Antibody Fv mutants against a Eubacteriales barstar domain protein

The target was a barstar (barnase inhibitor) domain-containing protein from Eubacteriales.

Target sequence, possibly a single domain of the protein: MKIGREELEDLKEGLEKLTHFIRVMEGVKLPDFYRYFDAMKNNINIFFYAGCEDIEDFFPILERDWKASHTMFIGVQNYDLRREHPDIDPTVCLYFARLLADVGKYFERGNVEFAKEY

Starting heavy chain (HC) and light chain (LC), each numbered sequentially: VH: QVQLVQSGAEVKKPGASVKVSCKAFGYTFRFYNIHWVRQAPGQGLEWVGWINPYNGDTRYAQKFQGRVTMTRDTSISTAYMELSRLRSDDTAVYYCARGSHVPRYTVLDYWGQGTMVTVSS VL: DIQMTQSPSSVSASVGDRVTIACQASQSIGSSLNWYQQRPGKAPQLLIYKASNLESGVPSRFSGSGSGTDFTLTINSLQPEDFATYYCQQSYGDPYTFGGGTKLEIK

Predicted starting complex, target first:
């Protein structure tokens, strides 16, 4: 997968939807891994606001936070919507899985190249 | 500082159409649905429908099916609601509001200022 | 369609009072319920979502409770700025119907 500015915008969109979903479901009692998704979103905003162009040097910052959000025992992979919300509609669970996949595709090992075009 | 800014008041005769605009500021327009809600003078809130700005998909309340058309122009972050074959009981303030795609837990977290539409002979 | 019934339609109260507003759905909606505050001449504003979660910036004197069909908005220690009309709305499925509203007036 090539990551240029368009892909970074799409990643920001996925993070916005993902953080919004978690806030809607959990309210003020946010899980610890939320802060990493929020930080990733904010760092992409800073990258664009500052006029940065070197995505290759920037992207490891996002990879670090993605890895941190998957910490064993307390990471997002241990977040069970059905346990947190016993009467939850399955469509909500499917939507979350899709949000998580849409973000996670950018961090799949061995699949990432960085665009150098203008 | 999310903001929705609507077009100005309209006065129409029965049988005419009206098109209200809703311009979004302070967030990425395609990430959220735009809902339309109306309020007749002295009355409660009535849901009209929503549009997904990303793909143009719409849903309308059955009461408005066939008379309402919701569109958007993503280049100017603007949603539109057109209501045709107006009658006097369509006199209301029409609001746009931002809503998430979250199934079962859609919230209307930011609202436009409202557009008064008056239908009179 | 899911009908939402609000009671009372109006209530008069004094600053410092505790006020309770009820909302009832015609079928179970789980916790898919939002509350909005509308001041005279203004657009509605989100107050509570998912039955009991306060929107950012909403004072802690507001609380929501309930699930299934019966829901309650409570205002503890009423303030002058709380005199408004309150609406519940189900978010379970479209059409996303509203309750008839409760007008809270100063006594």
């Amino acid at each position: 997968m090539k990551i240029g500015r368009e892909e970074l915008e799409d990643l920001k969109e996925g993070l916005e939807k993902l953080t919004h979903f978690i806030r809607v479901m959990e309210g003020v009692k946010l899980p610890d891994f939320y802060r990493y998704f929020d930080a990733m979103k904010n760092n992409i905003n800073i990258f664009f606001y500052a006029g940065c162009e070197d995505i290759e040097d920037f992207f490891p910052i996002l990879e670090r936070d993605w890895k941190a959000s998957h910490t064993m025992f307390i990471g997002v992979q241990n977040y069970d919507l059905r346990r947190e919300h016993p009467d939850i509609d399955p469509t909500v669970c499917l939507y979350f899985a899709r949000l998580l996949a849409d973000v996670g595709k950018y961090f799949e090992r061995g699949n990432v190249e960085f665009a150098k075009e203008y | 500082q999310v903001q929705l800014v609507q077009s100005g008041a309209e006065v129409k005769k029965p049988g005419a159409s009206v098109k209200v605009s809703c311009k979004a500021f302070g967030y990425t327009f395609r990430f959220y649905n735009i809902h339309w809600v109306r309020q007749a003078p002295g009355q409660g809130l009535e849901w009209v429908g929503w549009i997904n700005p990303y793909n143009g998909d719409t849903r309308y309340a059955q009461k408005f099916q066939g008379r309402v058309t919701m569109t958007r122009d993503t280049s100017i972050s603007t949603a539109y609601m057109e209501l045709s074959r107006l009658r006097s009981d369509d006199t209301a303030v029409y609001y746009c509001a931002r809503g998430s795609h979250v199934p079962r837990y859609t919230v209307l977290d930011y609202w436009g200022q409202g557009t008064m539409v008056t239908v009179s002979s | 369609d899911i009908q939402m019934t609000q009671s009372p339609s109006s209530v008069s109260a004094s600053v410092g009072d505790r006020v309770t507003i009820a909302c009832q759905a015609s079928q179970s909606i789980g916790s898919s319920l939002n509350w909005y505050q509308q001041r005279p001449g203004k657009a509605p504003q989100l107050l509570i979502y998912k039955a009991s979660n306060l929107e950012s910036g909403v004072p802690s004197r507001f609380s929501g409770s309930g699930s299934g069909t019966d829901f309650t908005l409570t205002i503890n220690s009423l303030q002058p700025e709380d005199f408004a009309t309150y609406y519940c709305q189900q978010s379970y499925g479209d059409p996303y119907t509203f309750g008839g509203g409760t007008k809270l007036e100063i006594k």

All structures and binding outcomes below came from computation, and none was measured.

1. The first mutant had serine in place of LC Lys50, in CDR-L2. The starting design, serving as the parent sequence, could not be placed reliably on the target, so the lysine had no assignable contacts. The mutant scored below the parent and was set aside. Its placement was also uncertain, leaving the result unexplained.

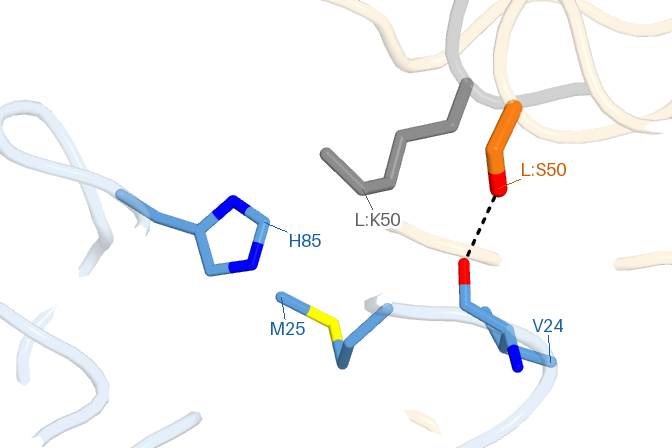
Serine in place of LC Lys50, with target Val24, Met25 and His85; close-ups show the old side chain in gray, the new one in orange and target residues in blue. These views use one predicted model apiece and draw its polar contacts as dashes; some don't hold up in repeat predictions, and the text doesn't count them.

2. Isoleucine was put in place of HC Tyr105, a CDR-H3 residue whose partners were likewise unknown. This was predicted to weaken binding. No dependable complex emerged to show what losing the aromatic ring had changed.

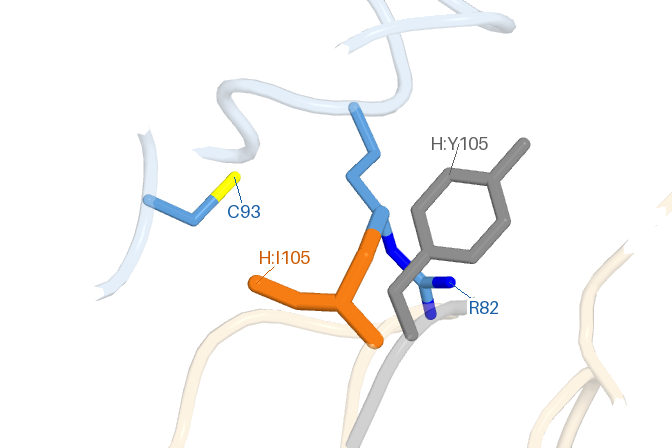
Isoleucine in place of HC Tyr105, with target Arg82 and Cys93 and the parent laid onto the mutant's pose.

3. Tyrosine in place of HC Ser100 added bulk at a CDR-H3 position with no established contacts. The mutant was predicted to bind worse. Crowding of the loop was possible, but the binding geometry remained too uncertain to tell.

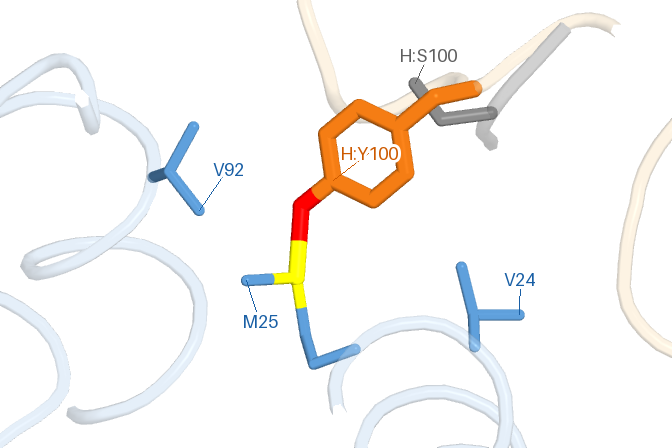
Tyrosine in place of HC Ser100, with target Val24, Met25 and Val92 and the parent laid onto the mutant's pose.

4. Leucine took the place of HC Pro103, another CDR-H3 residue without defined partners. The mutation was predicted to be harmful, and the complex stayed unresolved. Proline restricts the backbone, so its removal may have loosened the loop.

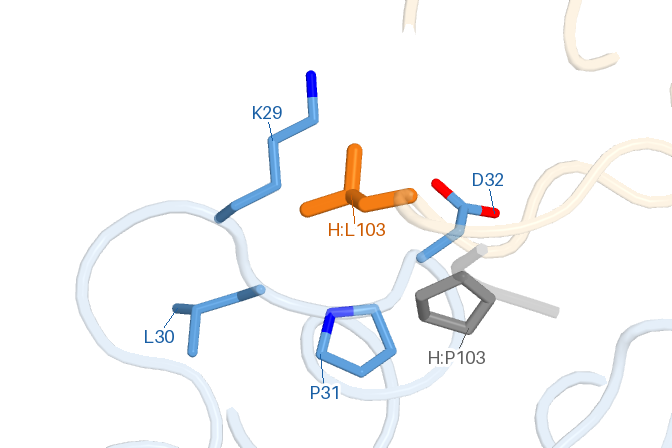
Leucine in place of HC Pro103, with target Lys29, Leu30, Pro31 and Asp32 and the parent laid onto the mutant's pose.

5. Histidine was tried in place of LC Lys50, whose contacts were still unknown. This mutant scored below the parent sequence and had no reliable placement. Both serine and histidine gave up lysine's length and full positive charge, either of which may have mattered.

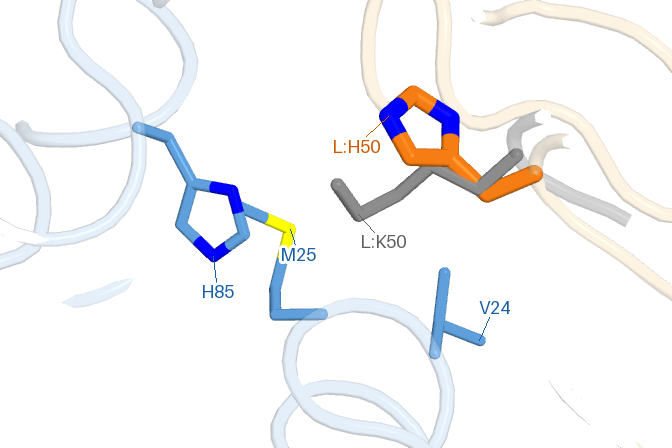
Histidine in place of LC Lys50, with target Val24, Met25 and His85.

6. Tyrosine in place of HC Val102 enlarged a CDR-H3 side chain that had no assigned partners. Predicted binding weakened. The model again settled on no trustworthy arrangement, so contacts offered no explanation.

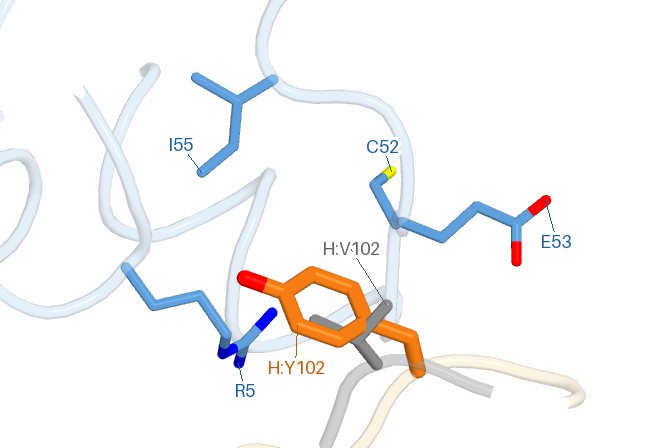
Tyrosine in place of HC Val102, with target Arg5, Cys52, Glu53 and Ile55 and the parent laid onto the mutant's pose.

7. Isoleucine in place of HC Val102 added one carbon at the same unresolved position. The mutant scored above the starting design and became the parent sequence. The complex was now modelled with confidence, and HC Ile102 rested against Phe21, Val24 and Tyr95 on the target's helices. This hydrophobic patch probably suited an aliphatic side chain longer than valine but less bulky than tyrosine.

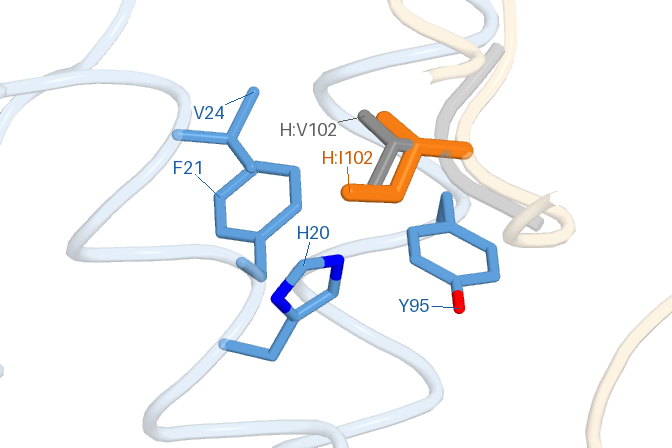
Isoleucine in place of HC Val102, with target His20, Phe21, Val24 and Tyr95.

8. Glycine was put in place of HC Arg104 in CDR-H3, which lay against target Val92 and Asp89 and formed a salt bridge with the latter, a loop residue. The mutant was predicted to bind far worse and could no longer be positioned reliably. Losing both charge and packing was the likely cause, perhaps compounded by a more flexible backbone.

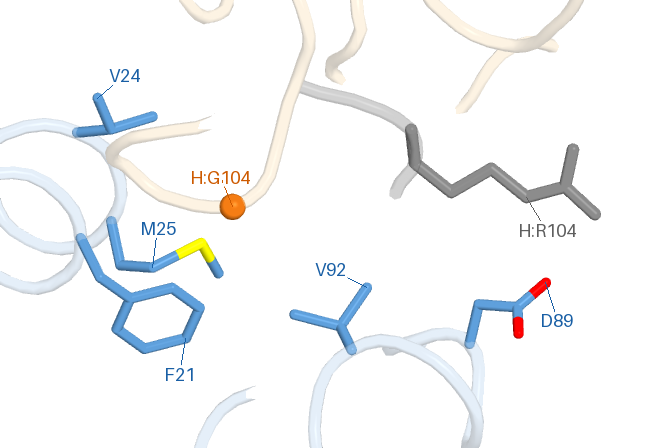
Glycine in place of HC Arg104, laid onto the parent's pose, with target Phe21, Val24, Met25, Asp89 and Val92.

9. Valine took the place of HC Tyr105, which in the parent contacted target Met25 and Val92. This mutant scored far below the parent, and its binding geometry became uncertain. Together with the earlier isoleucine mutant, it suggested that shorter, branched side chains could not cover these hydrophobic residues as the ring did.

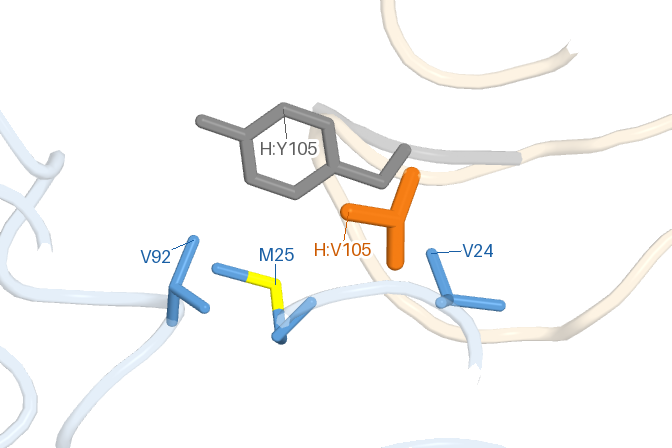
Valine in place of HC Tyr105, laid onto the parent's pose, with target Val24, Met25 and Val92.

10. Valine was tried in place of HC Phe31, a CDR-H1 residue lying against target Glu13 and Lys17. The mutation was predicted to strengthen binding greatly and was carried forward. Valine kept both contacts and added target Glu16, while neighboring HC Arg30 came to rest on target Glu13. A compact side chain may have let the loop sit closer to this charged helical face than the phenyl ring allowed.

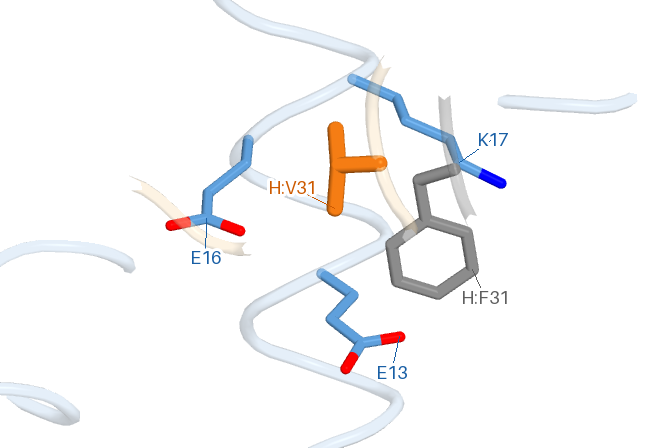
Valine in place of HC Phe31, with target Glu13, Glu16 and Lys17.

11. Lysine was put in place of HC Tyr54, a CDR-H2 residue that made no consistent contact with the target. The mutant was predicted to bind better, and the lysine joined HC Val31 and Ile102 in the parent sequence. It formed a salt bridge with target Glu13, so the gain plausibly came from bringing a positive charge to an acidic surface from a previously idle position.

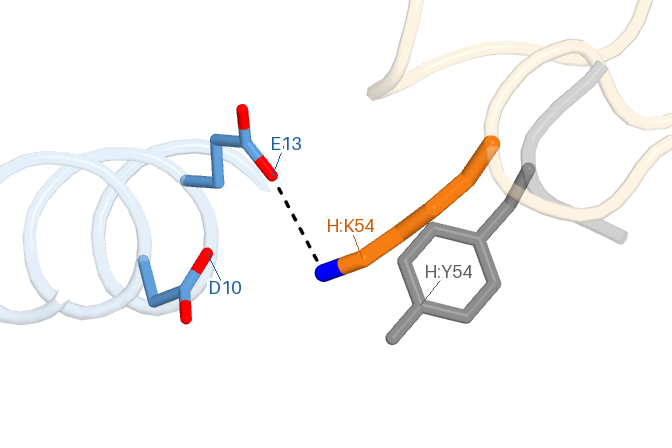
Lysine in place of HC Tyr54, with target Asp10 and Glu13.

12. Arginine took the place of HC Thr28 in CDR-H1, which touched target Glu13 and hydrogen-bonded to target Glu16. The mutant scored below the parent and was not kept. Arginine formed salt bridges with target Glu9 and Glu13, also lying against Glu9 and bonding to its backbone. HC Tyr32 switched its hydrogen bond from target His20 to Glu16, and LC Tyr49 gained one to the backbone of target Arg23. The new interactions apparently did not repay the loss of the original hydrogen bonds.

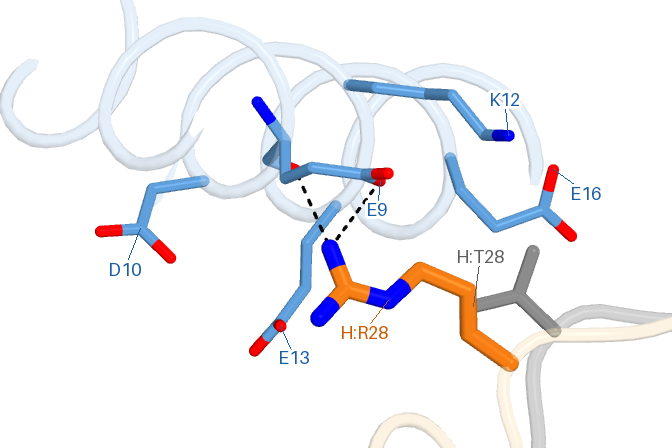
Arginine in place of HC Thr28, with target Glu9, Asp10, Lys12, Glu13 and Glu16.

13. Methionine was tried in place of HC Pro103, which now sat against target Thr91 and Tyr95. The mutation was predicted to be very harmful, and no dependable complex remained. As with leucine, hydrophobicity alone was insufficient, which pointed to a role for proline's compact ring or its restraint of the backbone.

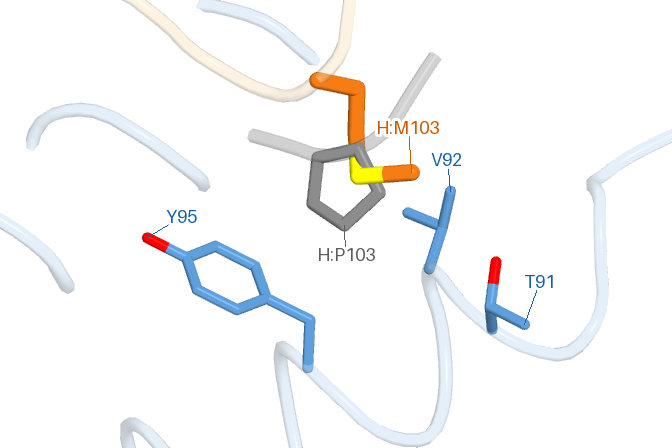
Methionine in place of HC Pro103, with target Thr91, Val92 and Tyr95.

14. Proline was put in place of HC Ile102, the residue contacting target Phe21, Val24 and Tyr95. The mutant scored far below the parent. Proline touched target His20 and Phe21 but missed Val24 and Tyr95. HC Ser100 and Pro103 gained contacts with target His20 and Val92, respectively, while HC Tyr32 lost its hydrogen bond to that histidine. Proline probably filled the patch too poorly, as valine may have, and could also have reshaped the loop.

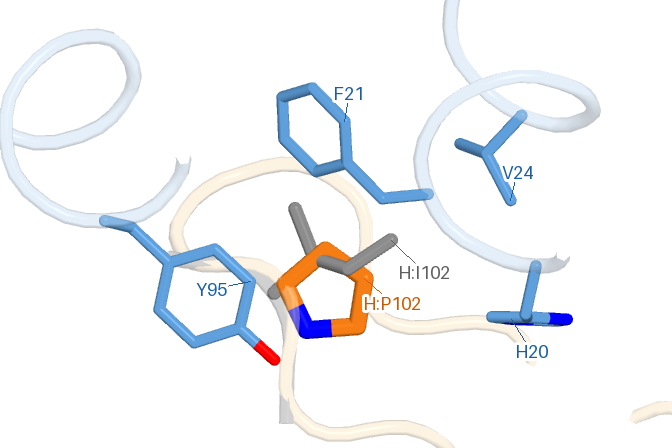
Proline in place of HC Ile102, with target His20, Phe21, Val24 and Tyr95.

15. Tryptophan took the place of HC Arg104, which paired with target Asp89 and leaned on target Val92. Predicted binding weakened sharply. Tryptophan still touched both residues, but a hydrogen bond replaced the salt bridge. HC Arg30 lost its salt bridge to target Asp10 and HC Tyr32 its bond to target His20, although HC Ser100 and LC Tyr49 gained contacts. Taken with the glycine mutant, this suggested that the position needed positive charge and that bulk was no substitute.

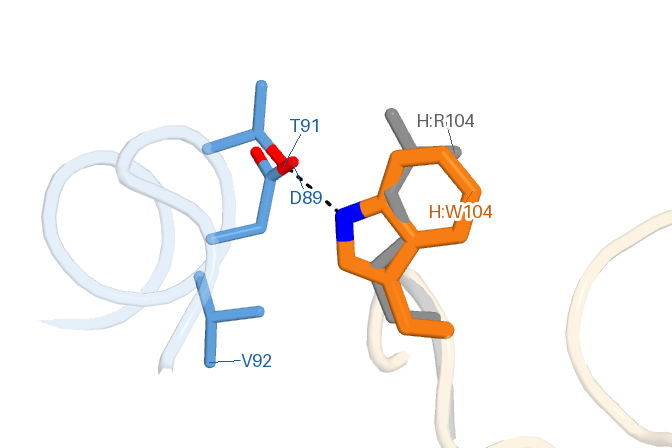
Tryptophan in place of HC Arg104, with target Asp89, Thr91 and Val92.

16. Glutamate was tried in place of HC Ser100, which only grazed target His20. The mutant was predicted to bind worse. Glutamate made fuller contact with the histidine, and HC His101 gained a backbone hydrogen bond to target Tyr95, so the contacts did not explain the decline. Since tyrosine had also scored below serine, a small residue may have fitted best.

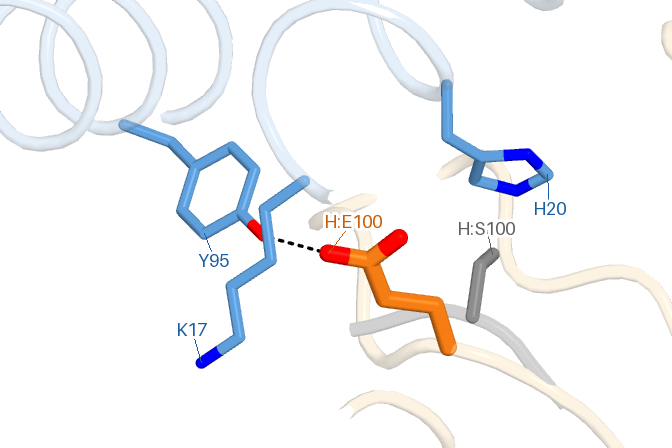
Glutamate in place of HC Ser100, with target Lys17, His20 and Tyr95.

17. Alanine was put in place of HC His101, a CDR-H3 residue resting on target Tyr95. The mutation was predicted to be harmless, scoring about level with the parent sequence, which was retained. Alanine only brushed the tyrosine, and HC Tyr32 lost its hydrogen bond to target His20. Neither that bond nor the HC His101 ring therefore appeared essential by itself.

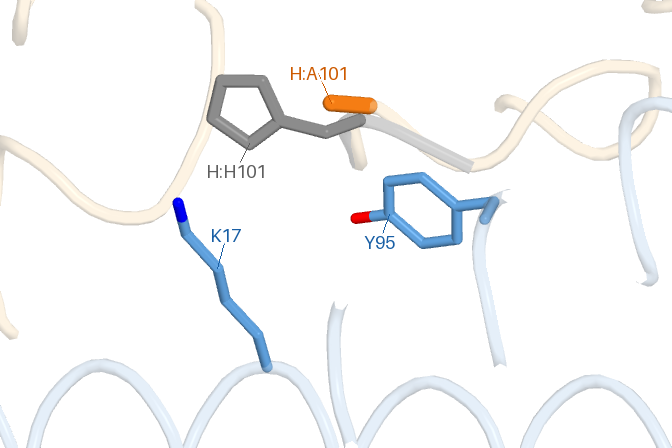
Alanine in place of HC His101, with target Lys17 and Tyr95.

The highest-ranked design had valine in place of HC Phe31, lysine in place of HC Tyr54 and isoleucine in place of HC Val102. It scored far above the starting design, and its interface was modelled with confidence.

Final sequence: VH: QVQLVQSGAEVKKPGASVKVSCKAFGYTFRVYNIHWVRQAPGQGLEWVGWINPKNGDTRYAQKFQGRVTMTRDTSISTAYMELSRLRSDDTAVYYCARGSHIPRYTVLDYWGQGTMVTVSS VL: DIQMTQSPSSVSASVGDRVTIACQASQSIGSSLNWYQQRPGKAPQLLIYKASNLESGVPSRFSGSGSGTDFTLTINSLQPEDFATYYCQQSYGDPYTFGGGTKLEIK

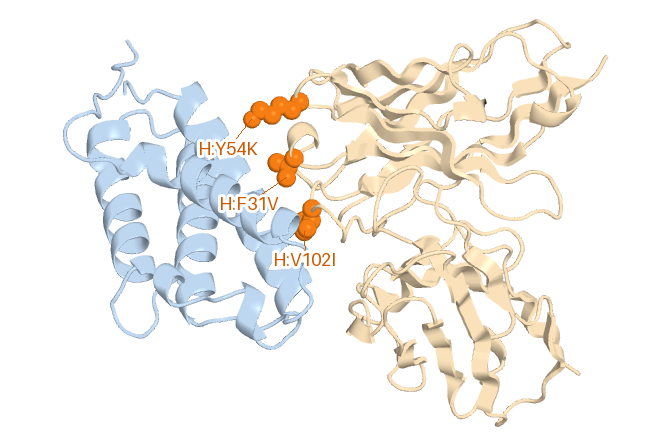
The whole final complex, with the target in pale blue, the binder in pale orange and side chains that differ from the start as orange spheres.

The predictions favored a binder whose CDR-H3 fitted the target's hydrophobic patch closely. This meant isoleucine at HC 102 against target Phe21, Val24 and Tyr95, proline at HC 103 against target Thr91 and Tyr95, positively charged arginine at HC 104 paired with target Asp89, and aromatic tyrosine at HC 105 over target Met25 and Val92. Alongside these, LC Tyr49 and Lys50 met target Val24, with the lysine also reaching target Met25.

On the target's charged helical face, the predictions favored compact valine at HC 31 and lysine at HC 54, opposite target Glu13. HC Thr28 bonded to target Glu16 and was preferred to arginine. HC Arg30 paired with target Asp10 and Glu13, and HC Tyr32 bonded to target His20, although neither binder residue was varied.

The predictions argued against larger side chains at HC 100, serine or histidine at LC 50 and, most strongly, the tested departures from Ile102, Pro103, Arg104 and Tyr105 in the HC. Extra contacts or salt bridges did not ensure better predicted binding: added positive charge was favored at an idle position, but not where it displaced an existing hydrogen bond.